User: The target is the PBSX family phage terminase large subunit from Bacillota.

Target sequence: MFDNIRLEEITKEQIFRFDNIRQGNDWGYAADPAAWARLYYDKTRRCVYLFGEIYSTGLSNRRLCEEVRKRRWEHPASTADSAEPKSIDECQSYGVPMRAAVKGPGSIETGIKFLQDLEAIIIDPRRCPNAAREFATYELERDQHGNFKSKYPDKNNHMIDAVRYAIESDIPRNSGWAISHDIKF

Starting nanobody, numbered sequentially along the chain: QVQLVESGGGLVQAGDSLRLSCAASGRTGRNDLIGWFRQALGKEREFVAVILASGRLIYYTDSVKGRFTISRDNAKNTVYLQMNSLKPEDTAVYYCARYSINAPDWLEPPESEGYWGQGTQVTVSS

Backbone model:
């Protein structure tokens, strides 16, 4: 689904110069991994630079927040999947600032289309191997007739969702059309 | 039943070019990686370059970036490594491998879950 992936080393010197870092995270449940994305969005060049990843199954919220604090990634506050409001409260109590993502009809489609329309999604594959895999392999499911379904899969998408949350404030809103009507755009 | 055959190795001088080929039998899945690894005498096998079968990912080790180009011909089920500006340090047996991007360390040589060719010698004299 993403034709604009580029794998590149993102050096410490580049990261030092990033002046508008964004973070997002998706919660792990059962066999699904917790996913945390740390990135720079270059609005002028329309590029995402993904250089930080936490990706692990079986992490409690305490352990996830310990990993964030070990890396000193408390700031900027992460935009978190809003399906777990108690988890947001819990992580904030551990000193990890967070805000809830704004969800609505069509937000997944709008976010994915925004990412597809970027000039590049630049991923450091040594820092972010799971994001590199997810973005490269994500594909719409097929129905029993071989046609692509309109529903976006809910698997192998944890880093993709974390990235969507991290940049949700930059995704243009079309007076509720994309949110209210799904896939109309 | 998957077989990989490398070809194109040889003895060349520093600054020369070579093109290695990795021909595969059998089907290659969309999420399969085809990677080039090399092993110099007395050293461990190391990553050189990789391409995802879909063509969506390409990555190189730092020491070959800008000199080597990996590419794929889907019609021939063949992956190429174009090696330009060769250096004596590039002397090694070059192996192609097919393995899954789902492997945890997919930039490292696969140990038990990949298919390997028999290798082709590249020797670069000064």
């Amino acid at each position: 689904m993403f034709d604009n992936i580029r794998l590149e080393e993102i050096t410490k010197e580049q990261i030092f110069r990033f002046d508008n870092i964004r973070q997002g995270n998706d919660w792990g449940y059962a066999a699904d991994p917790a996913a945390w994305a740390r990135l720079y969005y270059d609005k002028t060049r329309r590029c995402v630079y993904l250089f930080g990843e936490i990706y692990s199954t079986g992490l409690s919220n305490r352990r996830l927040c310990e990993e964030v604090r070990k890396r000193r990634w408390e700031h900027p506050a992460s935009t978190a999947d809003s399906a777990e409001p108690k988890s947001i409260d819990e992580c904030q109590s551990y000193g990890v600032p967070m805000r809830a993502a704004v969800k609505g009809p069509g937000s997944i489609e709008t976010g994915i289309k925004f990412l597809q329309d970027l000039e590049a999604i630049i991923i450091d594959p040594r820092r972010c191997p799971n994001a590199a895999r997810e973005f490269a392999t994500y594909e719409l499911e097929r129905d029993q007739h071989g046609n692509f379904k309109s529903k976006y899969p809910d698997k192998n998408n944890h880093m993709i969702d974390a990235v969507r949350y991290a940049i949700e404030s930059d995704i243009p809103r079309n007076s509720g059309w994309a949110i209210s009507h799904d896939i109309k755009f | 039943q998957v077989q990989l055959v490398e070809s194109g190795g040889g003895l060349v001088q520093a600054g020369d070019s070579l093109r290695l080929s990795c021909a595969a039998s059998g089907r290659t899945g969309r999420n399969d990686l085809i990677g080039w690894f090399r092993q110099a005498l007395g050293k461990e096998r190391e990553f050189v370059a990789v391409i995802l079968a879909s063509g969506r990912l390409i990555y190189y080790t730092d020491s070959v970036k800008g000199r080597f180009t990996i590419s794929r011909d889907n019609a021939k089920n063949t992956v190429y490594l174009q090696m330009n500006s060769l250096k004596p340090e590039d002397t090694a047996v070059y192996y192609c491998a097919r393995y899954s991007i789902n492997a945890p360390d997919w930039l490292e040589p696969p140990e038990s879950e990949g298919y390997w060719g028999q290798g082709t010698q590249v020797t670069v004299s000064s």

Reply: All structures and binding outcomes here are computed predictions, not measurements.

User: The first trial changes the binder's Arg56 to Tyr and Leu57 to Met in CDR2, and Ile101 to Asp in CDR3. On the target, Arg56 forms a salt bridge with Asp3, Leu57 rests against Leu7 and Ala136, and Ile101 lies along Arg133. How does the variant rank against the starting design in predicted binding?

Reply: Far below it. No reliable pose emerges, so the new contacts are unknown. Losing a charge pair while disturbing two nonpolar contacts could explain this, but no single substitution can be blamed.

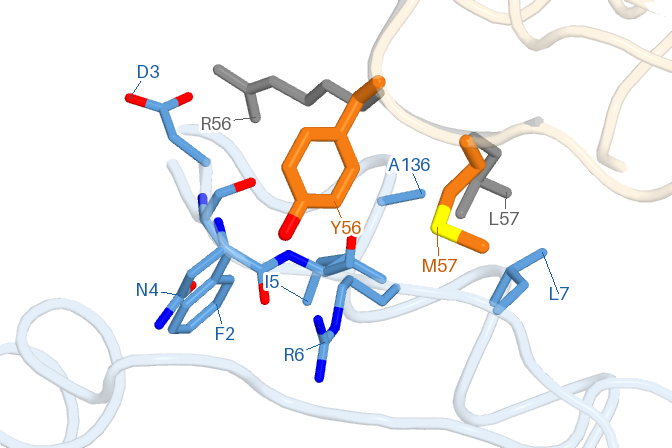
Arg56 to Tyr and Leu57 to Met, laid onto the earlier pose near target Asp3, Leu7 and Ala136, with old side chains gray, new ones orange and target residues blue. Each close-up shows one of several predicted models, with close polar atoms joined by dashes; the description keeps to bonds found in a majority of the models.

User: Next come Leu52 to Asp, Ile58 to Val and Leu107 to Gly. In CDR2, Leu52 grazes target Ala136 and Ile58 grazes target Leu7, while Leu107 in CDR3 sits against target Pro125 and Arg126. Would skipping this variant mean missing a better predicted binder?

Reply: No, predicted binding declines, and the binder's placement becomes uncertain. Glycine has no side chain to cover Pro125, which may matter, though the other two substitutions could contribute.

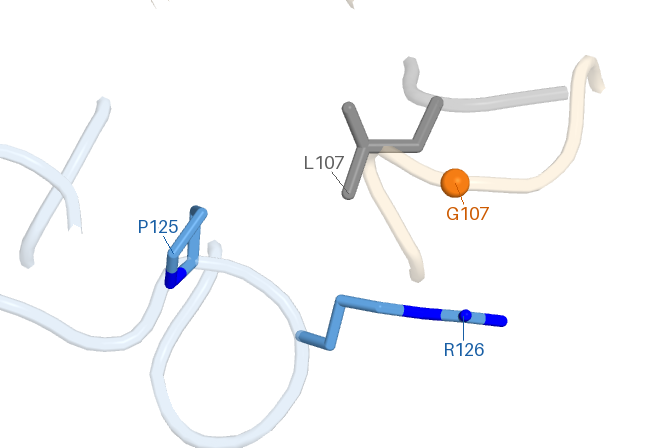
Leu107 to Gly beside target Pro125 and Arg126.

User: Does Leu57 to Arg alone, at the contact with target Leu7 and Ala136, enhance predicted affinity?

Reply: No, it is greatly diminished, with no dependable bound arrangement. Those target side chains are nonpolar, so they probably suit leucine much better than a long, charged arginine.

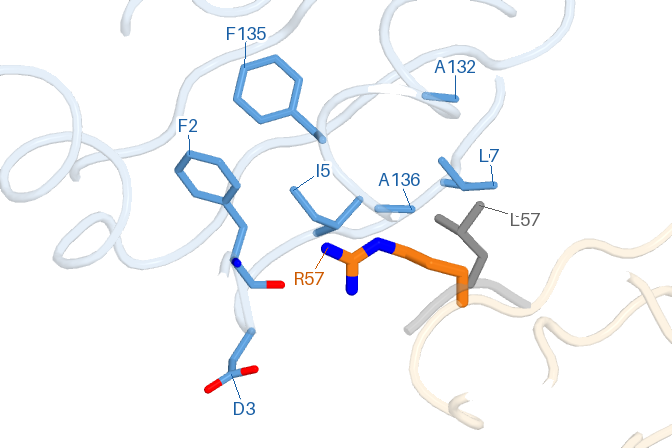
Leu57 to Arg, laid onto the earlier pose near target Phe2, Ile5, Leu7 and Ala136.

User: The binder's Pro110, in CDR3, has no lasting contact with the target. Does Pro110 to Thr improve or worsen predicted binding?

Reply: It improves it, and this becomes the best design so far. Thr110 makes no lasting contact either, so the contacts don't explain the gain. Releasing proline's backbone constraint may let the loop settle more favorably.

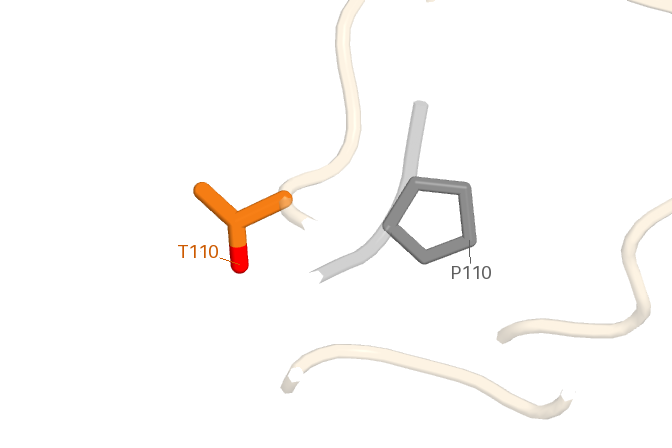
Pro110 to Thr, with no target residue close enough to be drawn.

User: Tell me plainly whether Leu57 to Lys, again facing target Leu7 and Ala136, helps or harms predicted binding.

Reply: It harms it badly compared with the best design so far, and the model cannot place the binder with confidence. Lysine and arginine fare alike, which suggests that this greasy patch does not tolerate a positive charge.

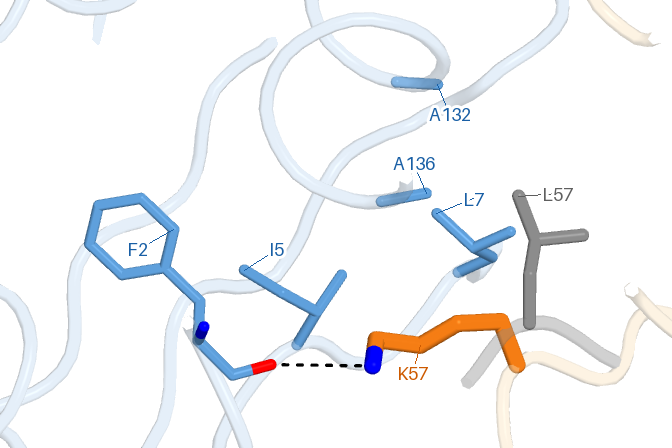
Leu57 to Lys near target Phe2, Ile5, Leu7 and Ala136.

User: Consider Leu52 to Ser, Ile58 to Phe and Leu107 to Val. Leu52 brushes target Ala136 and Thr137, Ile58 brushes target Leu7, and Leu107 leans on target Pro125 and Arg126. Before I order this variant, is it expected to hurt binding?

Reply: Yes, predicted binding suffers severely, and no convincing complex forms. Valine may be too short to do leucine's job at 107. However, both trials that shorten this residue also change 52 and 58, so the cause stays open.

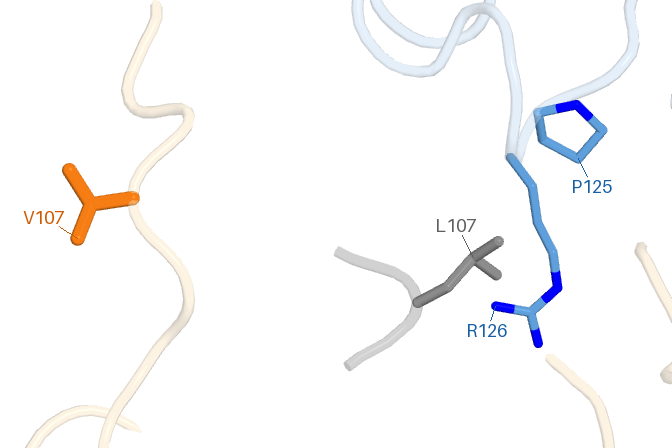
Leu107 to Val, laid onto the earlier pose beside target Pro125 and Arg126.

User: Now take Leu52 to Ser, Arg56 to Phe and Ile101 to Val. Leu52 lightly touches target Ala136 and Thr137, Arg56 pairs with target Asp3 and Glu139, and Ile101 meets target Arg133 and Thr137. Where does this rank in predicted binding?

Reply: Far below the best design so far, without a trustworthy pose. Phenylalanine, like tyrosine earlier, cannot supply a positive charge for the target's acidic residues. That is a plausible cause, but the smaller side chains at 52 and 101 may also cost something.

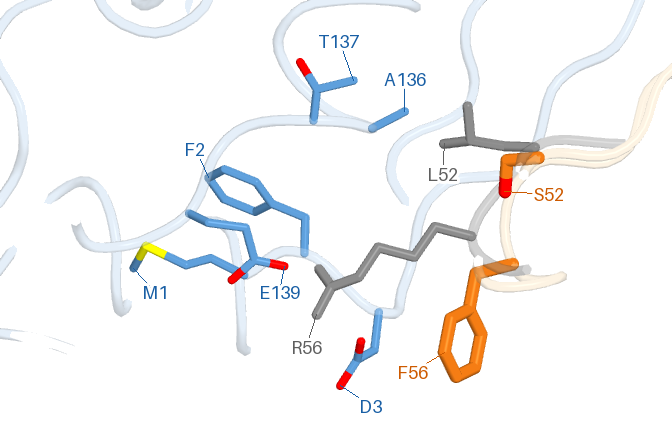
Arg56 to Phe and Leu52 to Ser, laid onto the earlier pose near target Asp3, Ala136, Thr137 and Glu139.

User: The binder's Tyr59, in CDR2, lies against target Leu7, Glu8 and Pro125. If I leave Tyr59 to Met off the panel, do I miss a better predicted binder?

Reply: No, predicted binding falls sharply and the docking becomes unreliable. Tyrosine's broad, rigid ring spans two stretches of the target chain, and a thin, flexible methionine probably cannot fill that space.

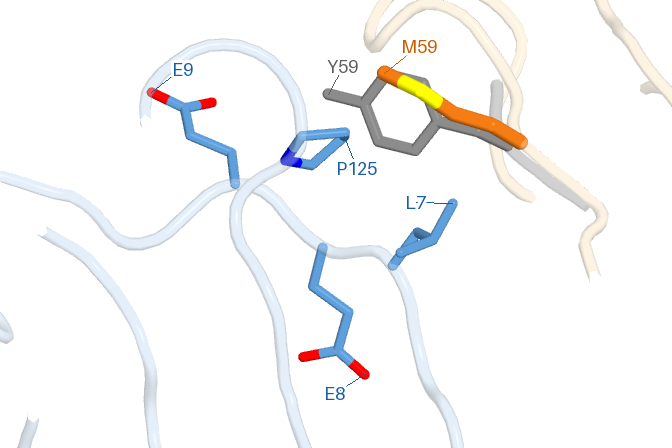
Tyr59 to Met near target Leu7, Glu8, Glu9 and Pro125.

User: Glu108, in the binder's CDR3, forms a salt bridge with target Arg126. Does Glu108 to Asp enhance predicted affinity?

Reply: No, it is comparable, and the substitution is not carried forward at this point. The shorter Asp108 holds no steady contact in this variant, so the salt bridge seems to contribute little.

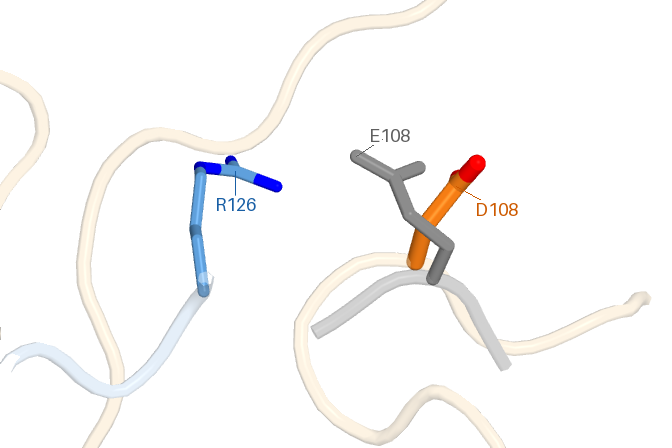
Glu108 to Asp beside target Arg126.

User: Asp105, also in CDR3, makes no consistent contact with the target. Does Asp105 to Asn improve or worsen predicted binding?

Reply: It improves it, and joins Thr110 in the best design so far. Asn105 has no consistent contact either. Removing a negative charge at nearly constant size might benefit this acidic loop, but the contacts offer no explanation.

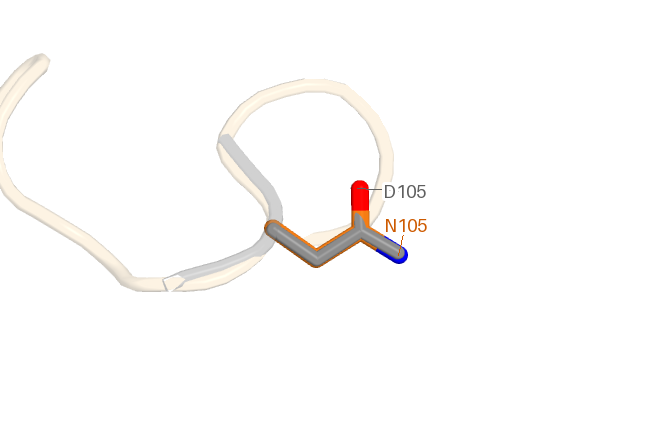
Asp105 to Asn, with no target residue within drawing range.

User: The binder's Asn102, in CDR3, rests on target Arg133. Plainly, does Asn102 to Asp help or harm predicted binding?

Reply: Neither, really, so Asn102 stays for now. Asp102 only skims Arg133 and forms no salt bridge, despite their opposite charges. Elsewhere, the binder's Arg56 trades target Asp3 for Glu139, which may leave the balance much the same.

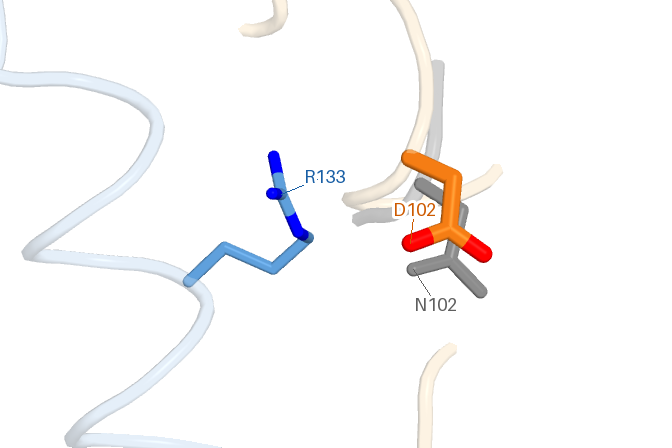
Asn102 to Asp beside target Arg133.

User: Ile34, in CDR1, has no stable contact with the target. Before Ile34 to Thr goes on the order sheet, is it expected to hurt binding?

Reply: No, it is predicted to help, and it is kept in the best design so far. Thr34 also lacks a stable target contact. Any benefit is presumably indirect, perhaps through how a smaller, more polar residue supports the binding loops.

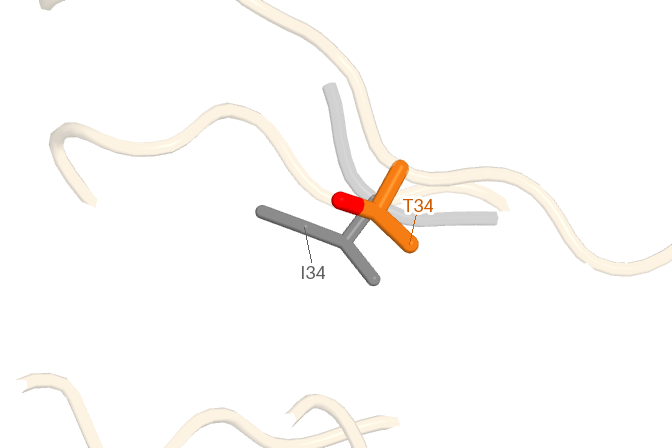
Ile34 to Thr, with no target residue near enough to show.

User: Ala103, in CDR3, makes no persistent target contact. How does Ala103 to Leu rank in predicted binding?

Reply: Level with the best design so far, which stays unchanged. Leu103 finds no persistent partner, so its extra nonpolar surface apparently goes unused by the target.

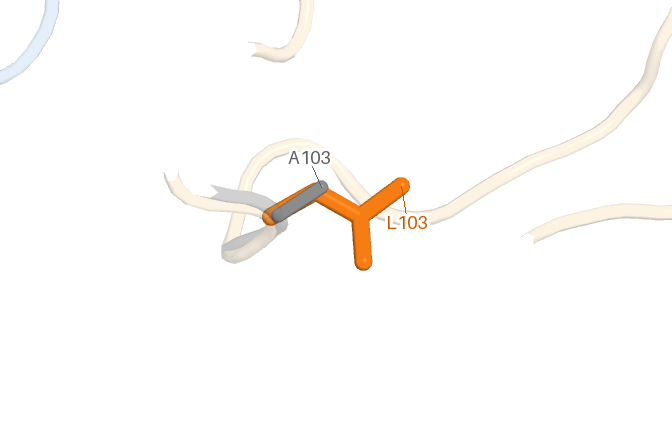
Ala103 to Leu, with no target residue close enough to appear.

User: Trp106, in CDR3, nestles against target Pro125, Pro129 and Ala132, and hydrogen bonds to the backbone of Pro129. Would passing over Trp106 to Glu mean missing a better predicted binder?

Reply: No, predicted binding drops steeply, leaving no credible pose. Glutamate probably fails in two ways: it puts a charge where a large ring covered nonpolar residues, and it cannot donate the hydrogen bond.

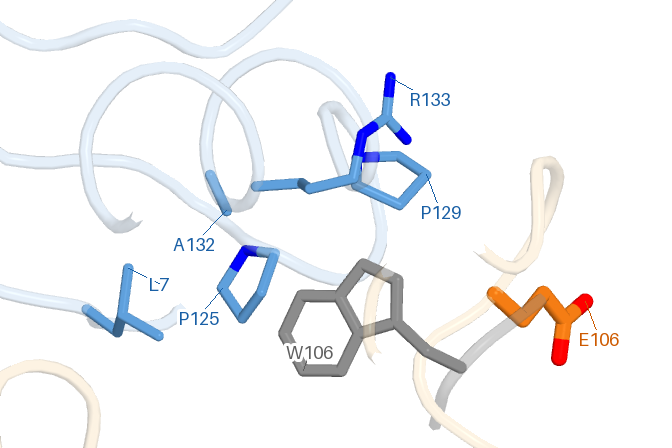
Trp106 to Glu, laid onto the earlier pose near target Pro125, Pro129 and Ala132.

User: Suppose Asn102 to Asp, Ala103 to Leu and Glu108 to Asp come together. Asn102 now only brushes target Arg133, Ala103 has no steady partner, and Glu108 pairs with target Arg126. Is predicted affinity enhanced?

Reply: Yes, and all three enter the best design so far. Asp102 still brushes Arg133, Leu103 still has no steady partner, and this time Asp108 keeps the salt bridge to Arg126. The contacts are essentially unchanged and don't explain the gain. Each substitution was neutral alone, so they may work through loop shape, together or with the changes kept earlier.

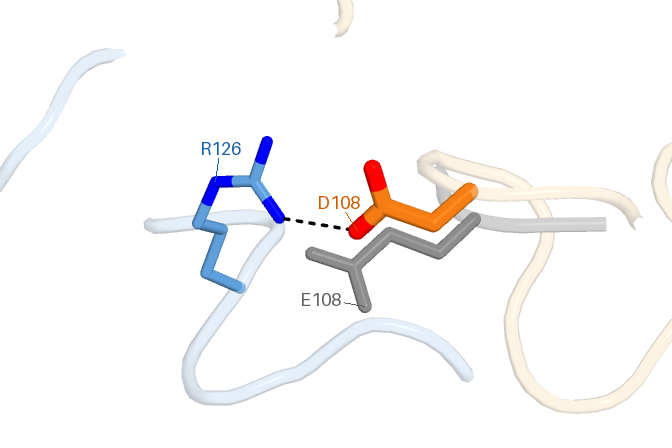
Glu108 to Asp beside target Arg126, in the combined variant.

User: Take Arg30 to Asn and Asn31 to Tyr in CDR1, with Trp106 to Leu. Arg30 now just grazes target Glu139, and Asn31 sits against target Thr137. Trp106 covers target Pro125, Pro129 and Ala132 and hydrogen bonds to Pro129. Does this improve or worsen predicted binding?

Reply: It worsens it greatly, and no well-defined complex emerges. Leucine is nonpolar but, like glutamate, lacks tryptophan's broad ring and hydrogen bond donor. That loss could be enough, though the CDR1 substitutions may share the blame.

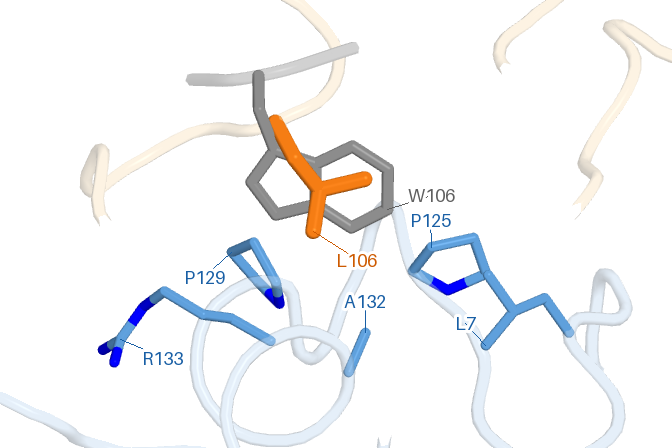
Trp106 to Leu near target Pro125, Pro129 and Ala132.

User: Which design is best overall?

Reply: The one carrying Ile34 to Thr, Asn102 to Asp, Ala103 to Leu, Asp105 to Asn, Glu108 to Asp and Pro110 to Thr. It is predicted to bind far better than the start, with a confidently modelled interface.

Its sequence is: QVQLVESGGGLVQAGDSLRLSCAASGRTGRNDLTGWFRQALGKEREFVAVILASGRLIYYTDSVKGRFTISRDNAKNTVYLQMNSLKPEDTAVYYCARYSIDLPNWLDPTESEGYWGQGTQVTVSS

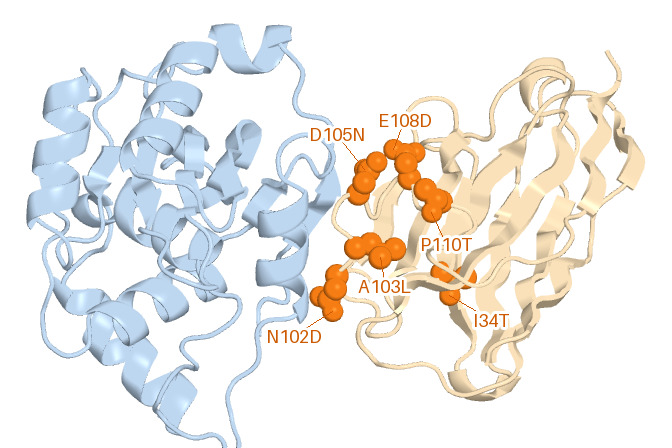
The whole final complex, with the target pale blue, the binder pale orange and the side chains that differ from the start as orange spheres.

User: What does this target want from a binder?

Reply: The predictions favor a preserved nonpolar core: leucine at binder position 57 against target Leu7 and Ala136, tyrosine at 59 across Leu7, Glu8 and Pro125, and tryptophan at 106 on Pro125, Pro129 and Ala132, with its backbone hydrogen bond. Single substitutions argue against positive charge at 57, methionine at 59 and negative charge at 106.

Around that core, they favor keeping Arg56 by target Met1, Asp3 and Glu139, Ile101 on Arg133 and Thr137, Leu107 on Pro125 and Arg126, and Asn31 on Thr137, though these were only changed in combinations. An acidic residue at 108 can pair with target Arg126, but that bridge appears dispensable. The binder's Asp62 remains near the like-charged target Glu9, and no trial tests whether that matters.

The predicted gains come from positions with little or no direct contact, namely Thr34, Asn105 and Thr110, and from the combination of Asp102, Leu103 and Asp108. The predictions therefore favor leaving the main contact residues intact and tuning the loops around them.